The binder, an antibody Fv, covers one face of a helix and the neighbouring loops and strands on a DUF2922 domain-containing protein from the Terrabacteria group. Every structure and binding effect here comes from computation, and none has been measured.

Target sequence: MAKVLQLQFATQLDKTATLSIENPKEPIDPLVVKQAMTAIIQSNVFNSTSGALTGIKGAHVIDRSVTPIPIN

Starting binder: VH: EVQLVESGGGLVQPGGSLRLSCAASGFDLDSYLMHWVRQAPGKGLEWVASIFDYVSLISYADSVKGRFTISADTSKNTAYLQMNSLRAEDTAVYYCARSFFEPSSPNKLVSYFDYWGQGTLVTVSS VL: DIQMTQSPSSLSASVGDRVTITCRASQSTDNDVAWYQQKPGKAPKLLIYSDNILQSGVPSRFSGSRSGTDFTLTISSLQPEDFATYYCQQHGSSGLTYTFGQGTKVEIK

Folding the sequences together gives this model.
């Protein structure tokens, strides 16, 4: 699997909601990420089990690799 | 230099379709909110649709929901407006615009249209 | 949804006059207002954002202010190039939506 950009948000009930973007455009610009997260909050189109998104908590890139082990 | 160039306008019958294009240069389209704003002859400005392609965030005015589709092709640095089921009241000059975000309070952005194209005319006439 | 009502819809003025245009929001919000100038046959041009911040290249005779739900554009001494139509704009009440005032045409007296 390629990289996953995780966007972490505060919610109305003071919990964390995470939205994931698979194969994010590189290079990942922190300013664009912050603007995107704020636009997601302002759009008010996403609901979580703990209410609407109310703030930014953080963003992370998960980069996984798989190395096959030759067993023959 | 930032430029926006609209194309695809023309004369169309009611119920017809057109696709507008907005070619952007001087910036990466997917890093900004992109918009379509229209102006009927002799009338004011009306926001139509917006896209933030980076996160696939799309918004439409109520007057066009279900008939218009905004999209972007970041490889061509171009935004599109697919207009279906056109009506006489859709007759307007259609502007493509870019906005920047300005924080107005914590966790709130307001966007302001800092660059506009020169517009493309769509005439819907029987 | 938030409605923006501009007044007056048109006005006549002479070069050198002080011109005031008002935009009123239909409900109280924390959203700031932008102002645009449009000349015939041209695209709109951003003048002021965040209620009172001048866009780069805009003359200092333009100013903006806010009092509650009333937003004001002032031209302190009208110049020949200022005869145009002016629009206010605010972010909508929900989502990523936008509302323009209906416009104020400034004409030569």
């Amino acid at each position: 699997m390629a990289k996953v950009l995780q966007l972490q948000f505060a919610t109305q009930l003071d919990k964390t909601a995470t939205l994931s973007i698979e194969n994010p455009k590189e290079p990942i610009d922190p300013l664009v990420v912050k603007q995107a997260m704020t636009a997601i909050i302002q759009s008010n189109v996403f609901n979580s089990t703990s209410g609407a998104l109310t703030g930014i908590k953080g963003a992370h890139v998960i980069d996984r690799s798989v190395t096959p082990i030759p067993i023959n | 230099e930032v430029q926006l160039v609209e194309s695809g306008g023309g004369l169309v019958q009611p119920g017809g379709s057109l696709r507008l294009s907005c070619a952007a240069s001087g910036f990466d389209l997917d890093s900004y909110l992109m918009h379509w704003v229209r102006q009927a002859p002799g009338k004011g400005l009306e926001w139509v649709a917006s896209i933030f392609d980076y996160v696939s965030l799309i918004s439409y005015a109520d007057s066009v929901k279900g008939r218009f589709t905004i999209s972007a092709d970041t490889s061509k640095n171009t935004a599109y407006l697919q207009m279906n089921s056109l009506r006489a009241e859709d007759t307007a000059v259609y502007y493509c615009a870019r906005s920047f975000f300005e924080p107005s309070s914590p966790n709130k952005l307001v966007s302001y249209f800092d660059y506009w194209g020169q517009g493309t005319l769509v005439t819907v006439s029987s | 949804d938030i409605q923006m009502t501009q007044s007056p819809s048109s006005l006549s003025a002479s070069v050198g006059d002080r011109v005031t245009i008002t935009c009123r929001a239909s409900q109280s919000t924390d959203n700031d207002v932008a102002w645009y100038q449009q000349k015939p046959g041209k695209a709109p041009k951003l003048l002021i954002y965040s209620d009172n911040i001048l866009q780069s290249g805009v003359p200092s005779r333009f100013s903006g202010s806010r009092s509650g739900t009333d937003f004001t554009l002032t031209i302190s001494s009208l110049q020949p190039e200022d005869f145009a139509t002016y629009y206010c704009q605010q972010h909508g009440s929900s989502g990523l939506t936008y509302t323009f005032g209906q416009g104020t045409k400034v004409e030569i007296k």

H: and L: mark the binder's heavy and light chains, and target residues carry no prefix. Numbering runs sequentially along each chain rather than following an antibody scheme. At the start, CDR-H2 lies over V32, A36 and I40, CDR-H3 crosses Q35, T38 and A39, and CDR-L3 meets Q42 and S43. Each variant is compared with the parent sequence, the best design up to that point.

The first variant makes the CDR-H3 replacements H:L109Y and H:V110T. The leucine rests on T38, while the valine has no lasting contact. Predicted affinity increases greatly, and both are kept. H:Y109 spans T38, A39 and Q42, and CDR-L3 gains hydrogen bonds to Q42 and N44, although H:N107 loses its bond to T54. The broad ring probably covers the helix better than leucine, but its effect is not isolated.

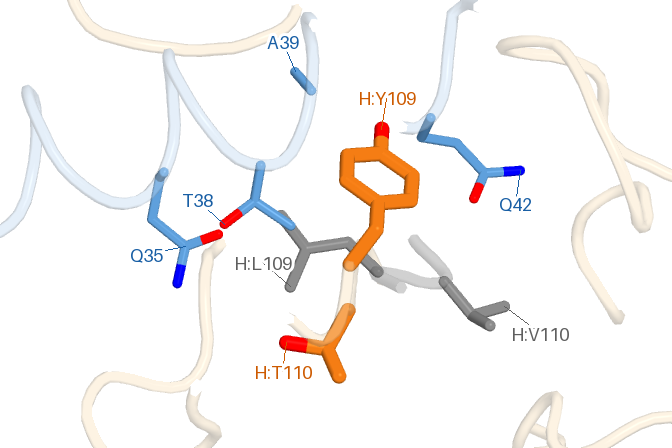
H:L109Y and H:V110T near Q35, T38, A39 and Q42, with old side chains gray, new ones orange and target residues blue. Throughout, dashed lines are the polar contacts of just the one model drawn; the text goes by what most predictions agree on, which may be fewer bonds.

H:L33A changes a CDR-H1 residue without target contacts, and L:S94K replaces a serine hydrogen-bonded to N44. The pair is expected to help and joins the parent sequence. L:K94 lies against V45, H:Y32 reaches Q35 and H:Y109 reaches I41. Q42 trades its bonds to the CDR-L3 backbone for one to H:S111, so the gain may reflect a resettling of the interface.

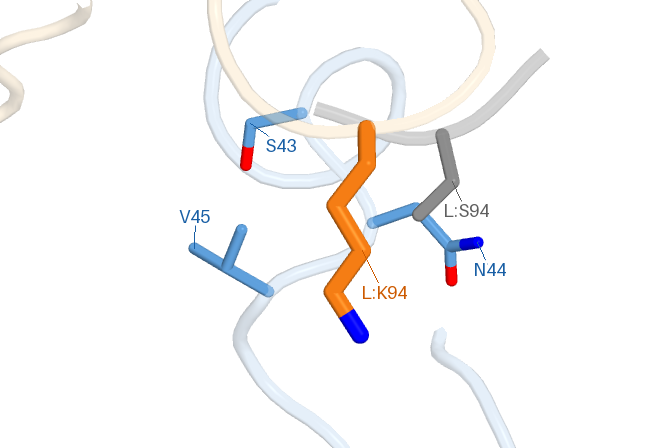
L:S94K beside S43, N44 and V45, with the old binder overlaid on the new pose.

Next come H:S99A, at a serine grazing Q35, and L:D30S, at a CDR-L1 aspartate without target contacts. Predicted affinity holds level, and neither is kept. Both positions stay peripheral, and H:L57's loss of contact with A39 and S43 has no evident cost.

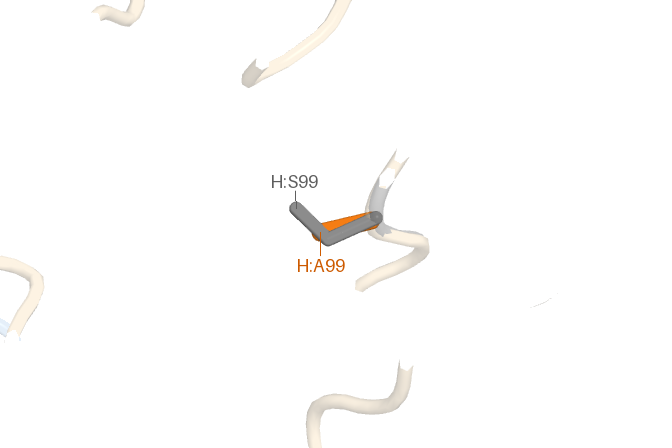
H:S99A, with no target residue close enough to draw.

H:S99A returns with H:Y54M, H:S56G and H:S104I. The CDR-H2 tyrosine contacts L5, I21, V32 and A36, while serines H:56 and H:104 make no steady contact. Predicted affinity increases, and all four enter the parent sequence. H:M54 retains I21 and A36, H:Y32 picks up V32, L:H91 hydrogen-bonds to Q42 and L:L96 meets S43, though several CDR-H2 contacts lapse. Flexible methionine may suit this hydrophobic patch, but the credit cannot be divided.

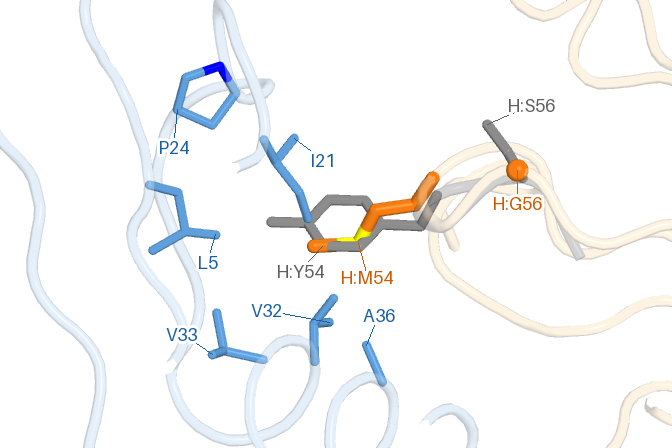
H:Y54M and H:S56G near L5, I21, V32 and A36.

H:F101W, H:E102Y, L:H91S and L:G95Y alter the centre of the site. H:F101 covers Q35, T38, A39 and Q42, H:E102 brushes T38, L:H91 bonds to Q42, and L:G95 pairs backbone to backbone with S43. The set is expected to hurt badly and is dropped. No reliable binding arrangement emerges. Three larger rings may crowd the helix, while serine may be too short for Q42.

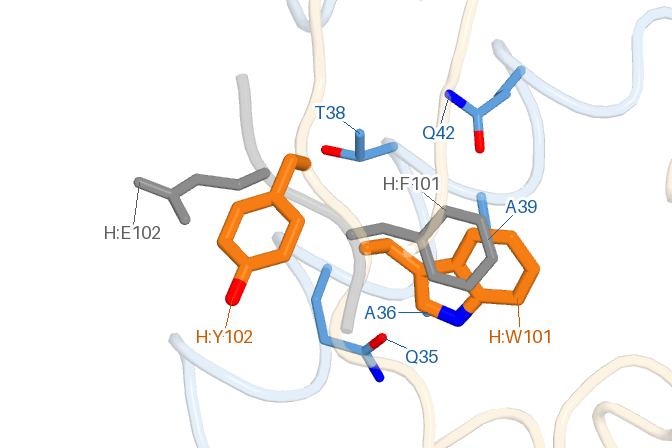
H:F101W and H:E102Y on the parent pose, near Q35, T38, A39 and Q42.

Another variant combines H:V55M, H:F101H, H:Y109T and L:K94T. In the parent sequence, H:V55 touches I40 and H:F101 covers the helix. H:Y109 lies on T38 and I41 and bonds to the T54 backbone, while L:K94 bonds to the N44 backbone. Predicted affinity decreases sharply, so none is kept. The binder shifts: H:M55 adds L7, I21 and A36, but H:H101 only skims Q42 and both threonines disengage. Losing the two central rings probably outweighs the methionine's gains.

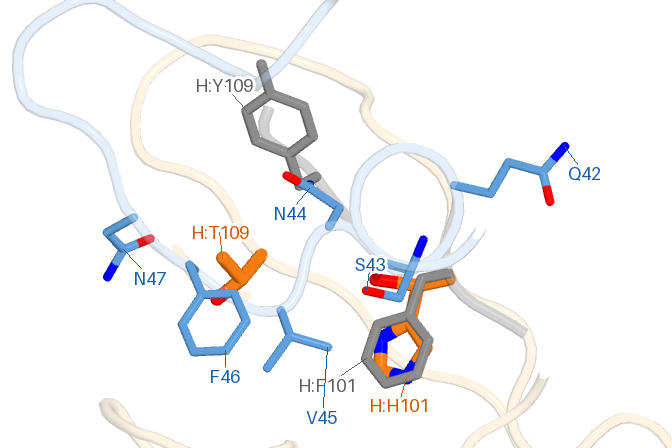
H:F101H and H:Y109T near Q42, S43 and F46, with the old binder overlaid on the new pose.

H:D28L and H:D30K replace aspartates beside K25, while H:T110V and L:Y98N change residues at the fringe of Q42. A large decrease in predicted affinity rules them out. The complex cannot be modelled with confidence. Exchanging negative charge for positive near K25 could contribute, though the other replacements may matter as much.

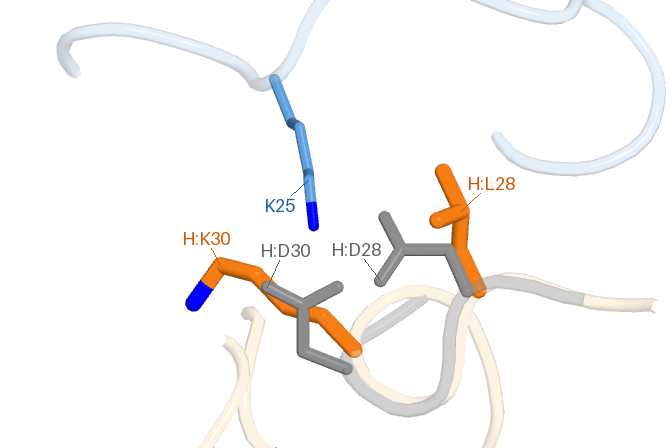
H:D28L and H:D30K on the parent pose, beside K25.

H:D30T, H:F100L, H:F101Y and L:K94V follow. The old residues respectively graze K25, lie on L31 and Q35, cover the helix centre, and bond to N44. Predicted affinity is essentially unchanged, and the parent sequence stays. H:Y101 holds T38, A39 and Q42, and L:L96 gains A39, while H:T30, H:L100 and L:V94 make only light contact. Tyrosine seems an acceptable stand-in for H:F101, and the lysine's hydrogen bond appears dispensable.

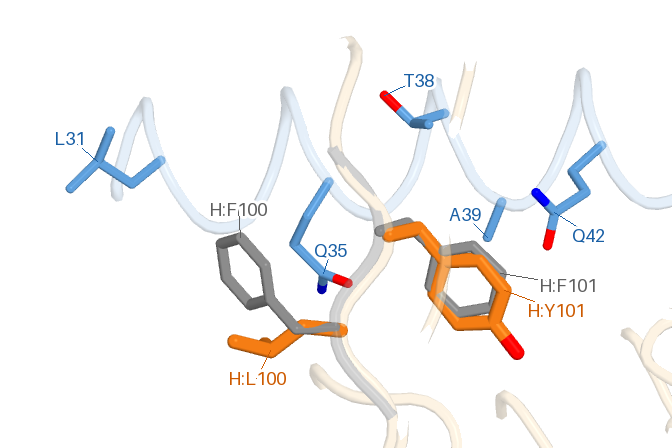
H:F101Y and H:F100L near L31, Q35, T38, A39 and Q42.

H:D30A comes with L:S93T, L:G95F and L:Y98M. L:G95 supplies the backbone bond to S43, and the others lightly touch K25 (H:D30), S43 and N44 (L:S93), and Q42 (L:Y98). This combination is expected to hurt severely and is set aside. The binder finds no dependable placement. As with the earlier tyrosine, a ring at L:95 may not fit where glycine brings the backbone close.

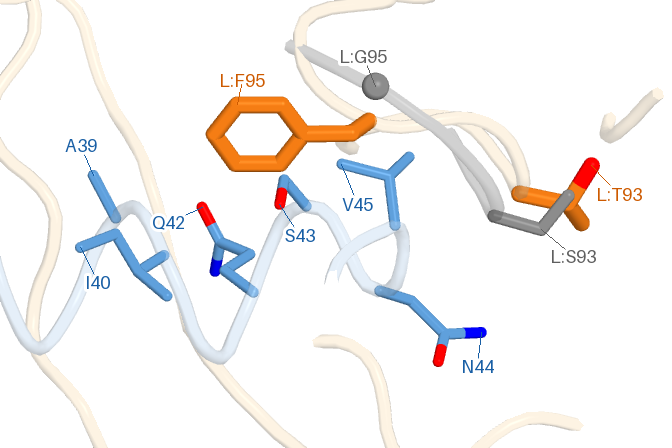
L:G95F and L:S93T on the parent pose, near Q42, S43 and N44.

In CDR-H1, H:D30W and H:Y32D replace the aspartate near K25 and the tyrosine lying on V32 and Q35. Predicted affinity decreases steeply, and the pair is discarded. H:W30 reaches I21, P24 and K25, but H:D32 only brushes Q35, H:S31 loses its backbone bond to Q35, and H:F100 leaves L31. The new peripheral contacts apparently cannot make up for a looser hold on the helix.

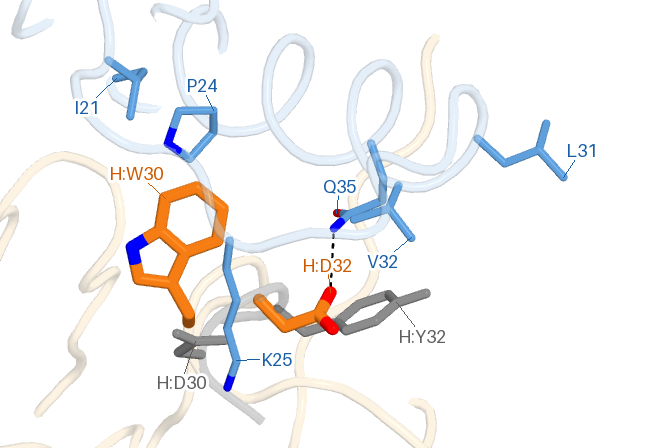
H:D30W and H:Y32D near I21, K25, V32 and Q35.

H:Y109F removes the hydroxyl from the residue that meets T38, I41 and T54. It is joined by H:T110I, L:S93P and L:Y98I, all at positions that skim the target between T38 and N44. The variant is expected to hurt greatly and is not kept. No trustworthy complex is obtained. The T54 bond may be missed, or proline may distort CDR-L3.

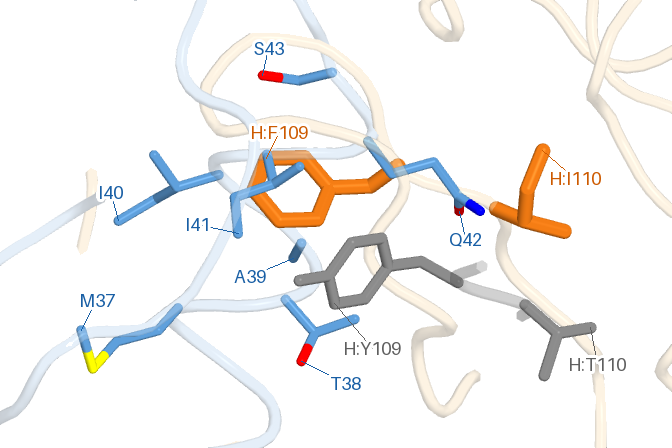
H:Y109F and H:T110I on the parent pose, near T38, I41 and Q42.

H:L57N changes the CDR-H2 leucine against F46, and H:F100Y the ring on L31 and Q35. Predicted affinity decreases markedly, leaving the parent sequence in place. The binding geometry becomes uncertain. Both replacements add polarity beside hydrophobic target residues, which could explain the loss.

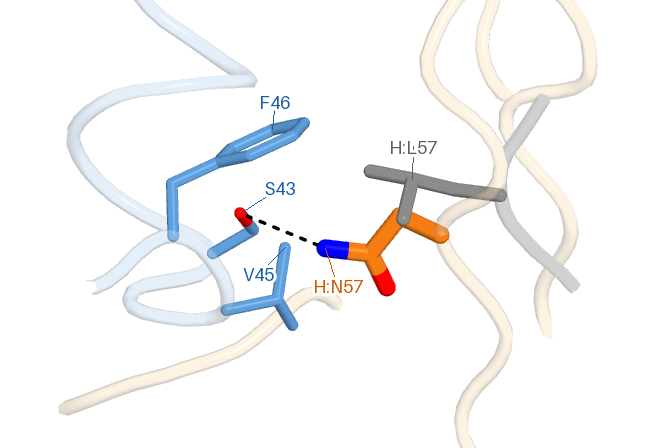
H:L57N near S43, V45 and F46.

H:Y109L restores leucine at the position bridging T38, I41 and T54, while L:L96F enlarges the residue on S43. Together they are expected to hurt heavily, and both are dropped. No convincing arrangement results. The loss fits the earlier gain with tyrosine, though crowding by L:F96 is also possible.

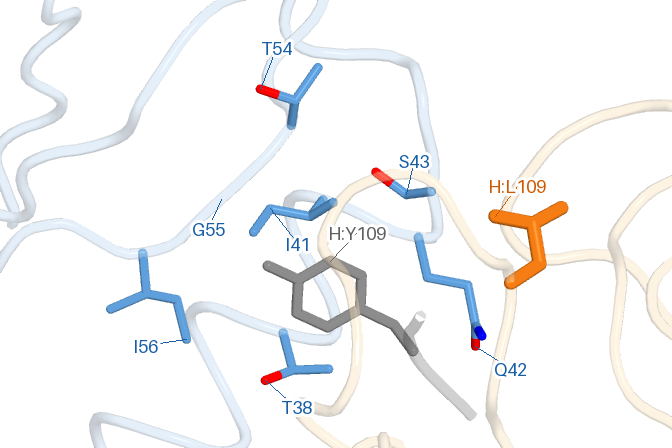
H:Y109L on the parent pose, near T38, I41 and T54.

At the tip of CDR-H3, H:P106L replaces a proline grazing T54, and H:N107Y an asparagine now without steady contact. Predicted affinity hardly moves, so neither is adopted. Both new side chains merely skim T54, suggesting that extra bulk finds little to hold here.

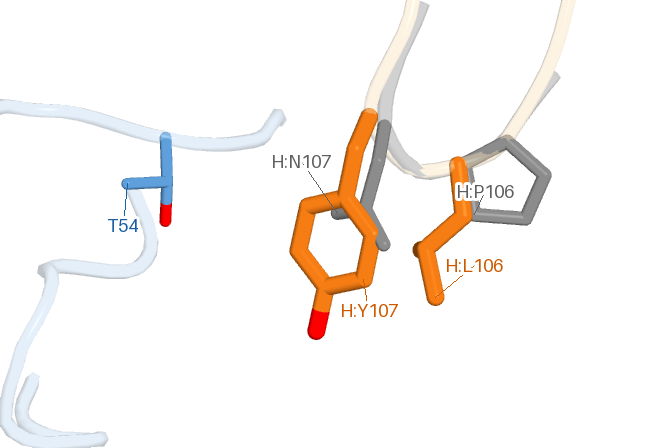
H:P106L and H:N107Y beside T54.

H:D28T changes a residue resting on K25, and H:F101I the ring stretching from Q35 to Q42. Predicted affinity decreases by a wide margin, and the pair is rejected. H:T28 still meets K25. H:I101 keeps T38 and A39 and makes a backbone bond to Q35, but it no longer reaches Q42, which also loses its bonds to H:S111 and L:H91. The ring may help hold that glutamine in position.

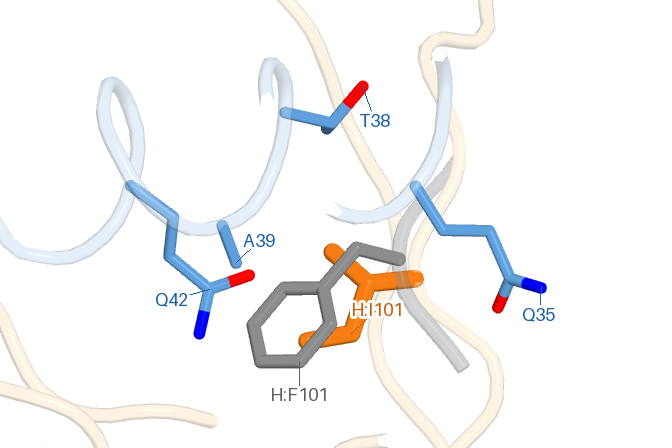
H:F101I near Q35, T38, A39 and Q42.

H:S111L and L:Y98E replace a serine bonded to Q42 and a tyrosine brushing it. The pair is expected to hurt and is left out. H:L111 only grazes Q42, L:E98 has no lasting contact, and the bonds from L:H91 to Q42 and L:K94 to N44 disappear. Leucine cannot replace the serine's hydroxyl, which plausibly weakens this polar network.

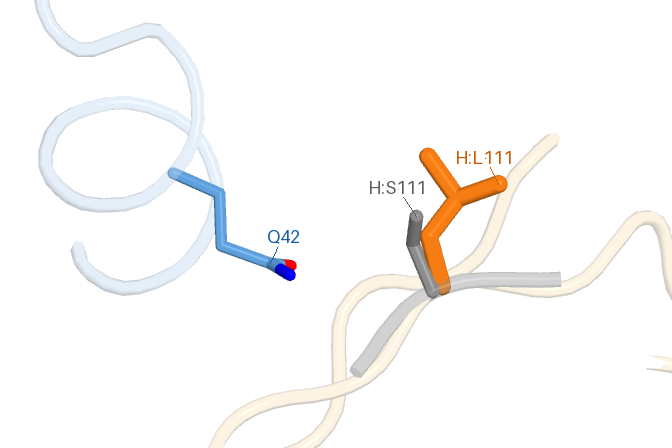
H:S111L beside Q42.

H:F101Q and L:K94S replace the central ring and the lysine bonded to N44. Predicted affinity decreases, and the parent sequence stands. H:Q101 retains T38 and A39, and L:S94 skims S43 and V45. Although H:Y109 gains contact with Q42, that residue again loses its bonds to H:S111 and L:H91. Since an earlier variant tolerates valine at L:94, the missing ring is the likelier cause.

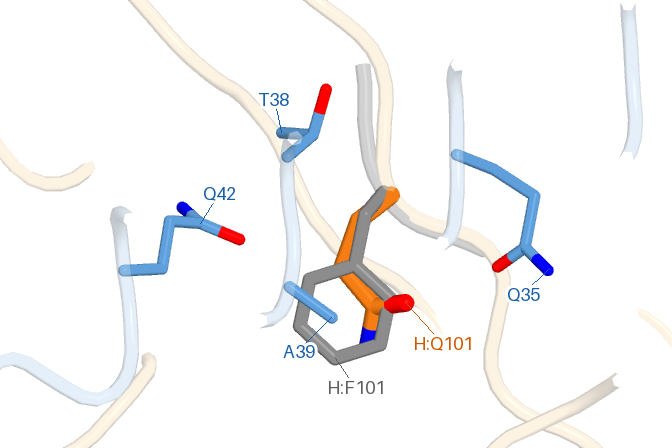
H:F101Q near Q35, T38, A39 and Q42.

The best design carries H:L33A, H:Y54M, H:S56G, H:S99A, H:S104I, H:L109Y, H:V110T and L:S94K. Its predicted affinity is far above that of the starting binder, with moderate confidence in the modelled interface.

Final binder: VH: EVQLVESGGGLVQPGGSLRLSCAASGFDLDSYAMHWVRQAPGKGLEWVASIFDMVGLISYADSVKGRFTISADTSKNTAYLQMNSLRAEDTAVYYCARAFFEPISPNKYTSYFDYWGQGTLVTVSS VL: DIQMTQSPSSLSASVGDRVTITCRASQSTDNDVAWYQQKPGKAPKLLIYSDNILQSGVPSRFSGSRSGTDFTLTISSLQPEDFATYYCQQHGSKGLTYTFGQGTKVEIK

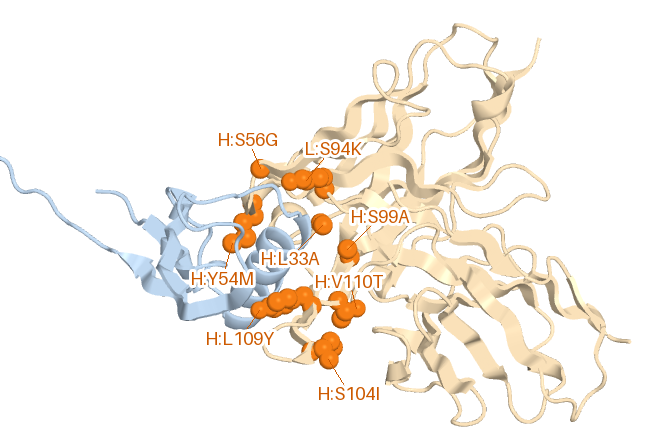
The whole final complex, with the target pale blue, the binder pale orange and side chains that differ from the start as orange spheres.

The predictions favor aromatic cover along the target helix: phenylalanine or tyrosine at H:101 over T38, A39 and Q42, tyrosine at H:109 toward I41 and T54, and tyrosine at H:32 on V32 and Q35. They favor hydrogen-bond partners for Q42, here H:S111 and L:H91, and glycine at L:95 against S43. Nonpolar side chains at H:52, H:54, H:55 and H:57 suit the patch formed by I21, A36, I40 and F46, as does one at H:100 beside L31. L:94, H:106 and H:107 appear more permissive.

The predictions argue against smaller side chains at H:101 or H:109, added bulk at L:95 or L:96, and giving up helix contacts for peripheral ones. Every variant replacing L:Y98 also fares worse, although its light contact does not explain why. Because all replacements are made in groups, these preferences remain inferences.